Mutational analysis of a minibinder against a DUF5615 domain-containing protein

The target was a DUF5615 domain-containing protein from Hymenobacter.

Target sequence: MMKALCDVHLSMRLVKFLAANGVEALHANSLPHKSESTDAELSAYADQHNCVVFTKDEDFRTSYLLRRVPRKLIHIRVTNGLRDNDLVALIGRHLAELKQLDSCESFYLEINAEQLTVIMAS

Starting minibinder sequence: RRARLASRIEVVLAMMRPMREREGEPVRVVLSENPAGDFVRTIGPRPRAPGVEYSEDELRALLAELQQ

Folding the sequences together gives this model.
């Protein structure tokens, strides 16, 4: 079963949507370090529990490219005008292919309205 | 090495299938490599990325070659 950790900037609506669709989903605010959680702490938790990190934050992309941390990363690259409902719909539209990608032990996925870009570490 | 490449191509094909079925049109992939040597795959009906573009059938043919 796919496990997800949504960073603080993603809504609980996404977390609830994922949970309703067979993903074990957590929001970063539910972790013990909620308001004190750093990107590094979030990534460490995700890698310890085999979670895919969902984020809009480019700092996670940089960390993956340089250090392969977090091991599983979904980077949502959408315009600032995209409503939360539309972001949830975008993720839901691709959920089947995201679950396929989760079979890899390590990956970076960039998702936008037009295409998916995948980097798979060895 | 060939086994790892083949398994990654299998994952990409597995992702392309539900996307094609949902879109109702062919889905393509652009294969490339970043400066660190990682495989980069851009997937969609009209993917925009530098690299070699493959159809699903062409990617299956590549997979078959890798598995020989």
């Amino acid at each position: 079963m796919m496990k997800a950790l949504c960073d603080v900037h993603l809504s609980m609506r996404l977390v609830k949507f994922l949970a309703a669709n067979g993903v074990e989903a957590l929001h970063a605010n539910s972790l013990p370090h909620k308001s004190e959680s750093t990107d590094a702490e979030l990534s460490a938790y995700a890698d310890q529990h085999n979670c895919v990190v969902f984020t809009k934050d480019e700092d996670f992309r940089t960390s993956y490219l340089l250090r392969r941390v977090p091991r599983k990363l979904i980077h949502i690259r959408v315009t600032n005008g995209l409503r939360d409902n539309d972001l949830v719909a975008l993720i839901g539209r691709h959920l089947a292919e995201l679950k396929q990608l989760d079979s890899c032990e390590s990956f970076y996925l960039e998702i936008n309205a037009e295409q998916l870009t995948v980097i798979m570490a060895s | 090495r060939r086994a790892r490449l083949a398994s990654r191509i299998e994952v990409v094909l597995a992702m392309m299938r539900p996307m094609r079925e949902r879109e109702g049109e062919p889905v393509r992939v652009v294969l490339s490599e970043n400066p660190a040597g990682d495989f980069v795959r851009t997937i969609g009906p009209r993917p925009r990325a530098p690299g070699v573009e493959y159809s699903e059938d062409e990617l299956r043919a590549l997979l078959a070659e890798l598995q020989q």

All structures were computed rather than measured, and each change in binding reflects how a predictive model rated that variant's interface.

1. The first step introduced P47N into a binder loop and reduced predicted binding. Proline and asparagine both only grazed target Q115, but the neighbouring binder residue R48 lost its backbone hydrogen bond to that glutamine. Proline restricts the backbone, so its replacement may have altered how the loop lay against the target. The starting sequence remained the working design.

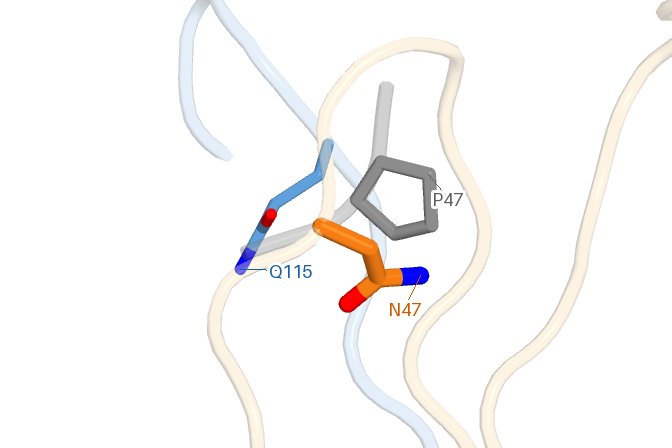
P47N near target Q115, with the old side chain in gray, the new one in orange and the target's residues in blue. Each close-up shows one of several predicted models, with close polar atoms joined by dashes; some don't hold up in repeat predictions, and the text doesn't count them.

2. With A36G, predicted binding was essentially unchanged. This loop alanine had brushed target R68, and the glycine made similarly marginal contact with target S122. The methyl group apparently contributed little, and the mutation was not kept.

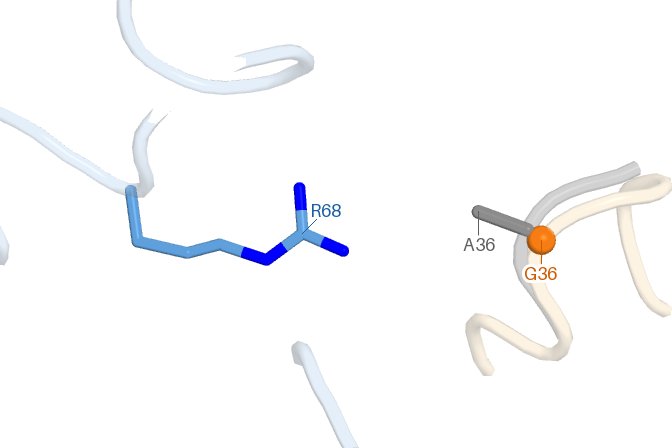
A36G, shown with target R68.

3. Under R22Y+V40S+T42A, the modelled interface deteriorated sharply. R22, in the binder's first helix, had formed a salt bridge with target E97 and hydrogen bonds with target H94 and the backbone of target R93. On the binder's second strand, V40 had rested against target I119, while T42 had contacted target Q115 and T117. The mutations removed a charge and shrank two contacting side chains, but the variant could not be placed reliably on the target, so its contacts were unknown. It was discarded.

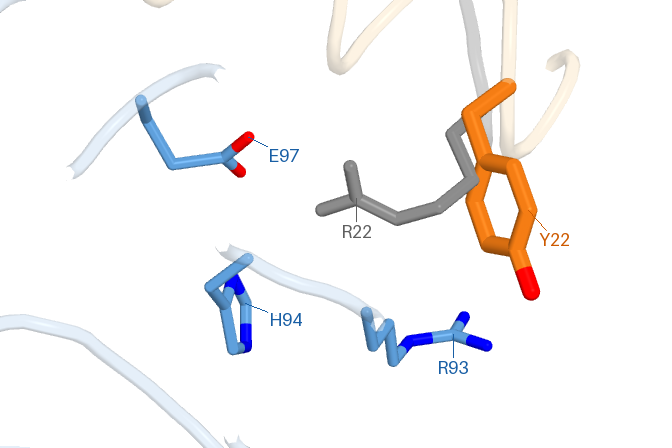
R22Y with target R93, H94 and E97, the variant being laid onto the earlier design's pose.

4. R8M+R22K+E23Q reduced predicted binding and was set aside. Binder R8 had lain against target M120 and hydrogen-bonded to the backbone of target A121, and binder E23 had formed a salt bridge with target R93. Neither replacement held a stable contact. K22 preserved the salt bridge to target E97 but lost the bond to target H94, perhaps because lysine offers fewer hydrogen-bonding directions than arginine. Any of these losses could have contributed.

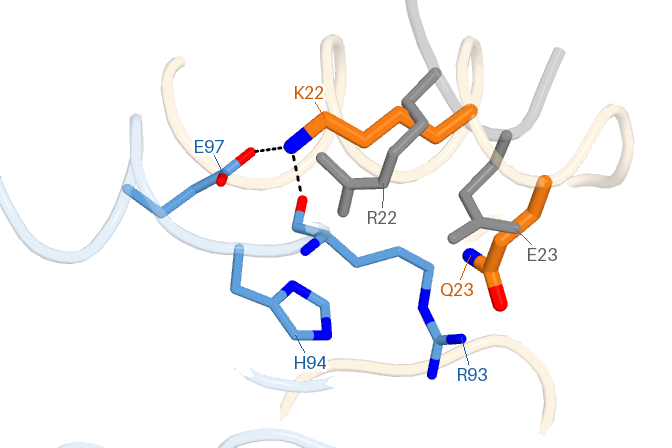
R22K and E23Q beside target R93, H94 and E97.

5. The modelled interface improved with V11K, in the first helix. Valine had been nestled against target L101 and C104, whereas lysine made no persistent contact. Binder R8 and A14 also lost contacts, while on the strand D38 gained contact with target M120 and A121, and R41 with target V118. A small shift in the binder's seating may have favoured the strand, but the contacts did not clearly explain the gain. This variant became the working design.

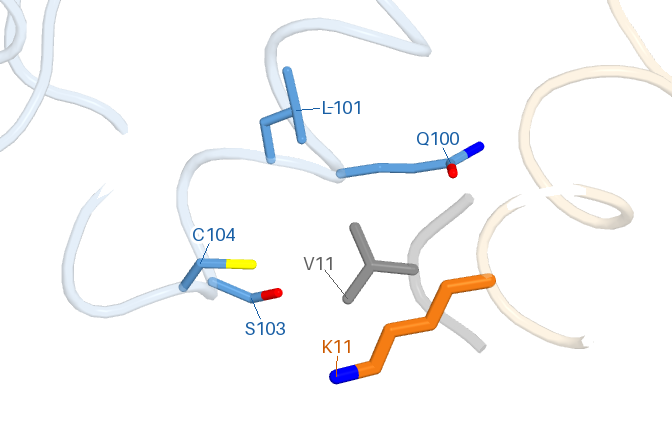
V11K with target Q100, L101, S103 and C104.

6. The next step, A14R+E21R+R41F, improved predicted binding. In the helix, position 14 still only skimmed target Q100, and position 21 had no lasting contact before or after. On the strand, F41 kept the backbone hydrogen bond to target V118 while its side-chain contact moved from V118 to target M120. Binder R8 and K11 also engaged M120, although binder F39 lost its backbone bond to it. An aromatic ring suits methionine's flexible, nonpolar side chain, making F41 a plausible contributor, but its effect was not isolated. All three mutations were carried forward.

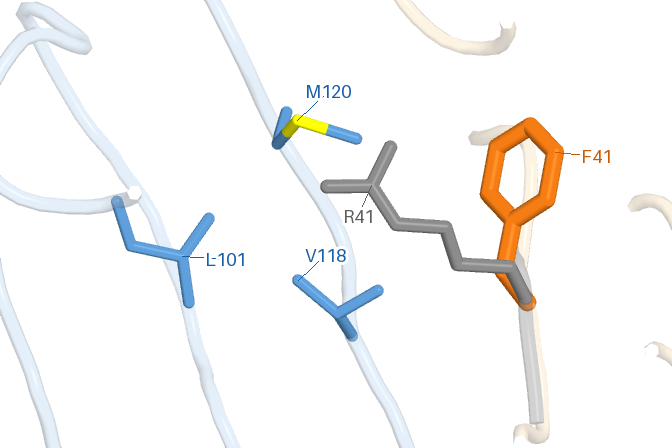
R41F with target L101, V118 and M120.

7. V12I+P47F+R48M greatly reduced predicted binding and was rejected. The larger I12 reached target V118 and M120, where valine had hardly touched M120. In the loop, F47 remained peripheral, and M48 lost the backbone hydrogen bond to target Q115. Further along the helix, binder P18 and M19 gave up contacts with target A96 and E97 and met target H94. The added bulk at position 12 may have displaced the helix, although the altered loop could also have been responsible.

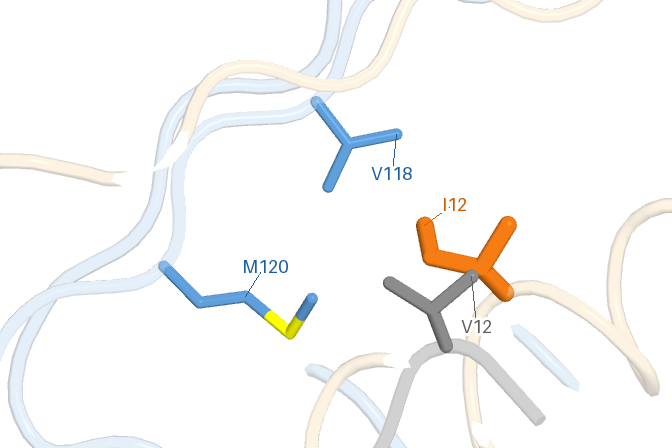
V12I beside target V118 and M120.

8. T42V left predicted binding about the same. Threonine on this binder strand had leaned on target Q115 and hydrogen-bonded to target T117; valine, which has nearly the same shape but no hydroxyl, lay against both. Both residues branch close to the backbone and suit strands, suggesting that shape mattered more here than the hydrogen bond. The working design retained T42.

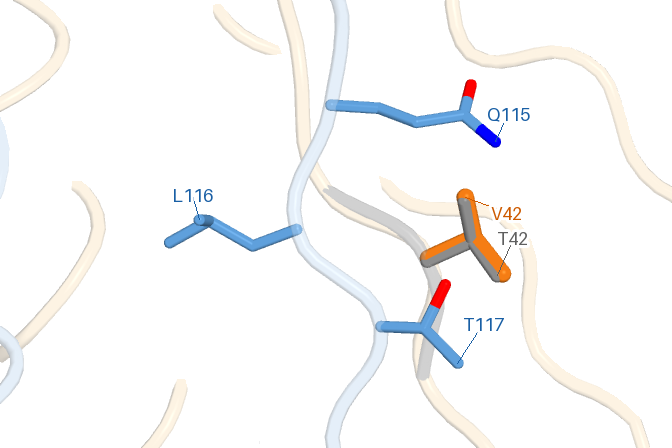
T42V with target Q115, L116 and T117.

9. A large fall in predicted binding followed R8F+M15E+F41L. Binder M15 had fitted against target E97 and L101, but glutamate scarcely reached either. Putting a negative charge beside an acidic residue and a leucine was probably unfavourable. F8 still touched target M120 but could not reproduce arginine's hydrogen bond to its backbone, and L41 lost the ring's contact with M120. The individual costs could not be separated, and none of the mutations was adopted.

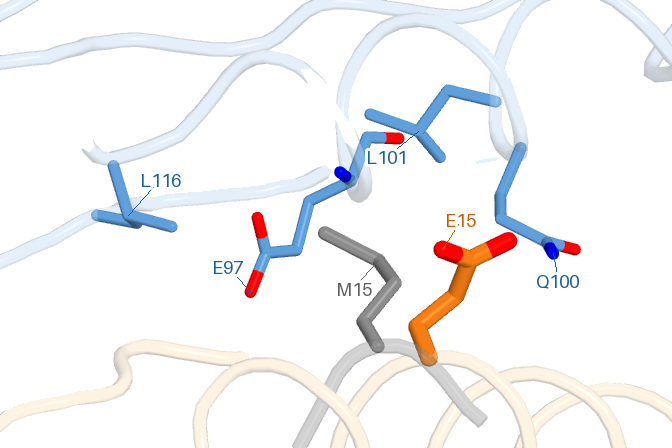
M15E with target E97, Q100, L101 and L116.

10. M19Q+F41M+P45R also caused the modelled interface to deteriorate substantially. Binder M19 had spanned target E97 and L116, whereas the more polar glutamine lay against target H94. M41 contacted target V118 in place of M120, and binder R8 lost its hydrogen bond to M120. Loop position 45 stayed at the fringe, near target E114. Poorer nonpolar coverage of L116 and changes around M120 were plausible causes, and the working design stood.

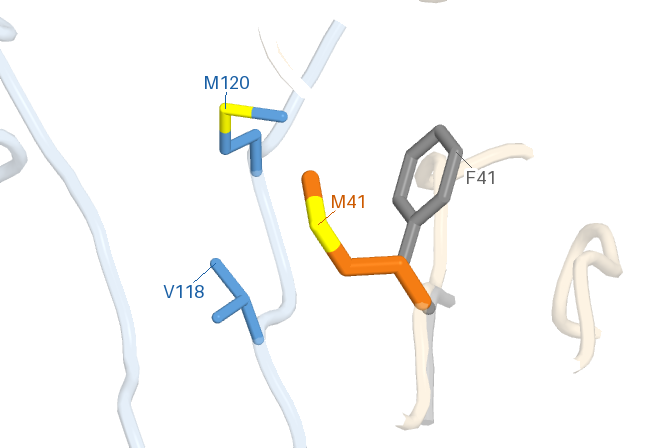
F41M beside target V118 and M120.

11. With M15H+P18Y+D38V, predicted binding was strongly reduced. H15 kept contact with target E97 and L101 and hydrogen-bonded to target Q100, while Y18 retained proline's contact with target E97 but not with A96. On the strand, V38 still met target I119 but could not form aspartate's salt bridge to target R68. The lost charge pair or a poor fit of the two rings in the helix may have been responsible. The variant was dropped.

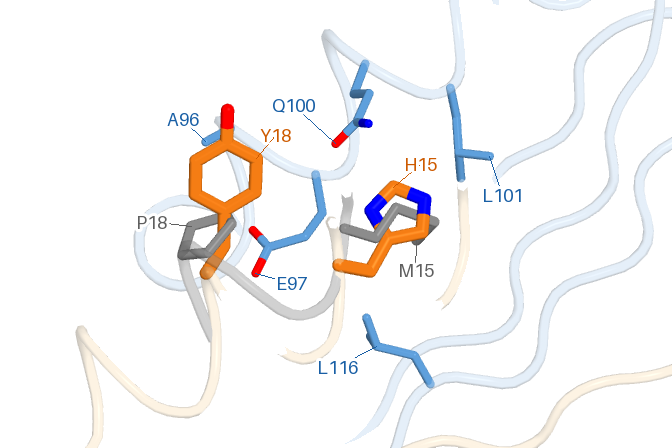
M15H and P18Y with target A96, E97, Q100, L101 and L116.

12. Predicted binding was effectively unchanged by R14Q+P47A+R48N, which was not taken forward. Binder positions 14 and 47 remained in glancing contact with target Q100 and Q115, respectively, and N48 preserved the backbone hydrogen bond to Q115. Binder T42 lost its bond to target T117, again without apparent cost. The loop evidently did not require proline and arginine as such, at least when its backbone contact survived.

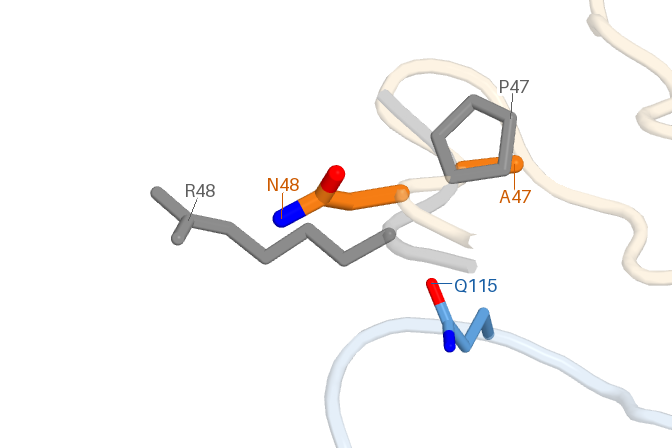
R48N and P47A near target Q115.

13. The modelled interface deteriorated with F41W+G44D+R48E. W41 maintained backbone pairing with target V118 but, despite its larger ring, lost contact with target M120. D44 sat loosely by target E114 and Q115, and E48 no longer bonded to Q115. A poorly fitting ring and added negative charge near E114 were both possible explanations. The working design was left as it was.

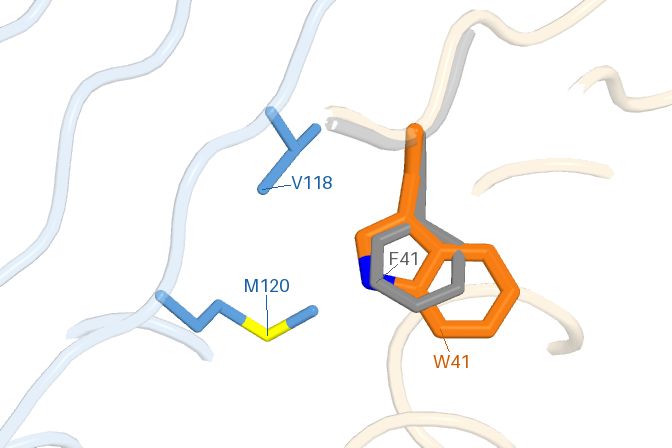
F41W with target V118 and M120.

14. F41Y+P47N+R48D likewise reduced predicted binding and was discarded. Tyrosine differs from phenylalanine by only a hydroxyl, yet Y41 lay against target V118 instead of M120, and binder R8 also lost hold of M120. N47 remained marginal, and D48 lacked the bond to target Q115. Because P47N had been unfavourable alone in the starting design, the decline could not be assigned to the tyrosine.

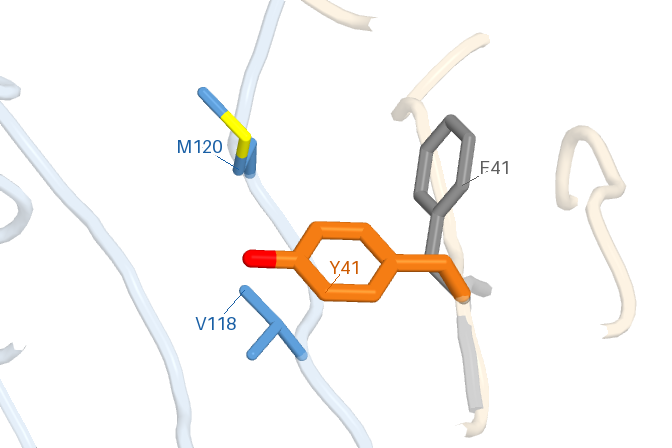
F41Y with target V118 and M120.

15. For R22K+F41M+T42I, predicted binding was again reduced, and the mutations were not retained. Unlike in step 4, K22 held none of arginine's contacts with target R93, H94 and E97. The strand stayed engaged, with M41 against target V118 and M120 and I42 against target Q115 and T117, although I42 could not hydrogen-bond to T117. Binder R8 also detached from M120. Weaker anchoring at both ends of the helix offered a reasonable, if unproven, explanation.

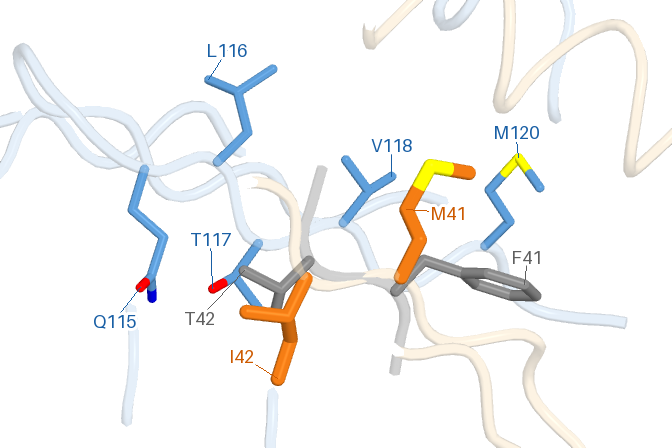
F41M and T42I with target Q115, L116, T117, V118 and M120.

16. The single mutation F41N made the modelled interface deteriorate severely and was rejected. Asparagine kept the backbone pairing with target V118, lay against that residue and even added a hydrogen bond to its backbone. However, contact with target M120 disappeared, as did binder P18's contact with target A96. The extra polar bond apparently could not substitute for phenylalanine's broad nonpolar surface.

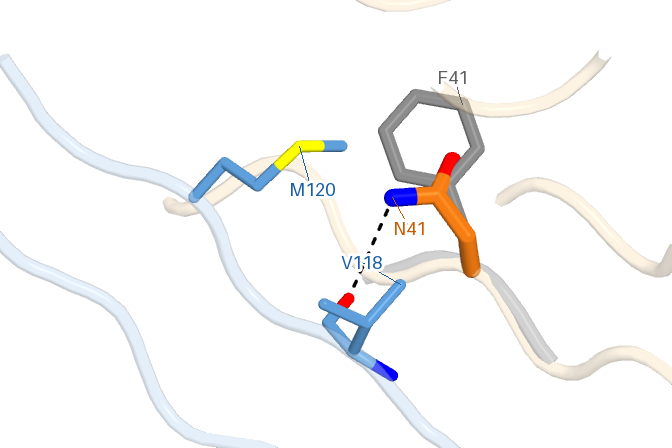
F41N beside target V118 and M120.

17. R14A, which restored the starting residue, left predicted binding much as it was. Both side chains only brushed target Q100, and binder M15 lost its backbone hydrogen bond to Q100 without evident penalty, as it also had in step 12. Position 14 therefore seemed to have contributed little in step 6, leaving E21R and R41F as the likelier sources of that gain. The working design kept R14.

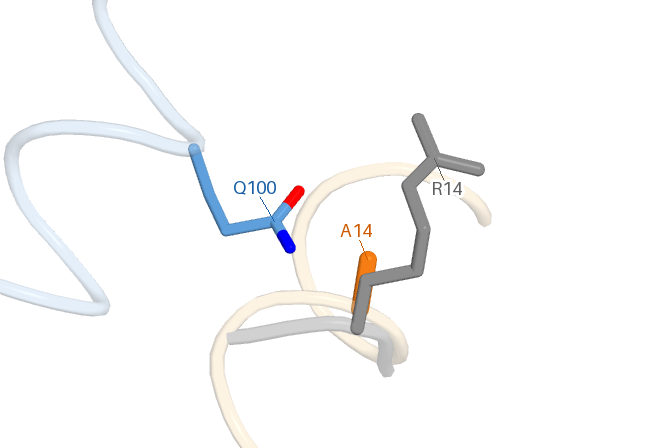
R14A near target Q100.

The best design overall was that of step 6, carrying V11K+A14R+E21R+R41F. Its interface was modelled with confidence, and its predicted binding was greatly improved over the start.

Final minibinder sequence: RRARLASRIEKVLRMMRPMRRREGEPVRVVLSENPAGDFVFTIGPRPRAPGVEYSEDELRALLAELQQ

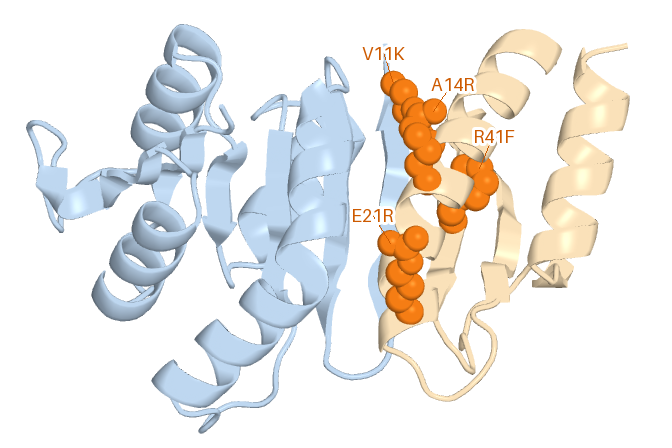
The whole final complex, with the target in pale blue, the binder in pale orange and the side chains that differ from the start as orange spheres.

Taken together, the predictions favoured a binder that paired a strand with the target's strand and laid a helix alongside. Binder F41 and I43 made backbone bonds to target V118 and L116. Phenylalanine was the preferred side chain at 41, against target M120; asparagine was strongly disfavoured, and the other replacements of F41 appeared only in poorer combined variants. Binder V40 covered target I119, D38 supplied a negative charge for target R68, and position 42 accepted either threonine or valine.

On the helix, the favoured arrangement had nonpolar M15 and M19 against target L101 and L116, compact P18 by target A96, and R22 bonding to target R93, H94 and E97. R8 bonded to the backbone of target M120. Lysine was preferred to valine at 11 and ultimately lay against target C104 and M120, although the reason for the preference remained unclear. Binder positions 14 and 36 tolerated the changes tried.

The predictions argued against polar replacements of binder M15 or M19, loss of the arginine at 22 and loss of the acid at 38, though these were tested only in combination. They also disfavoured loop changes that broke the backbone bond from binder position 48 to target Q115. Preserving nonpolar fit and these anchoring contacts appeared to matter more than adding hydrogen bonds.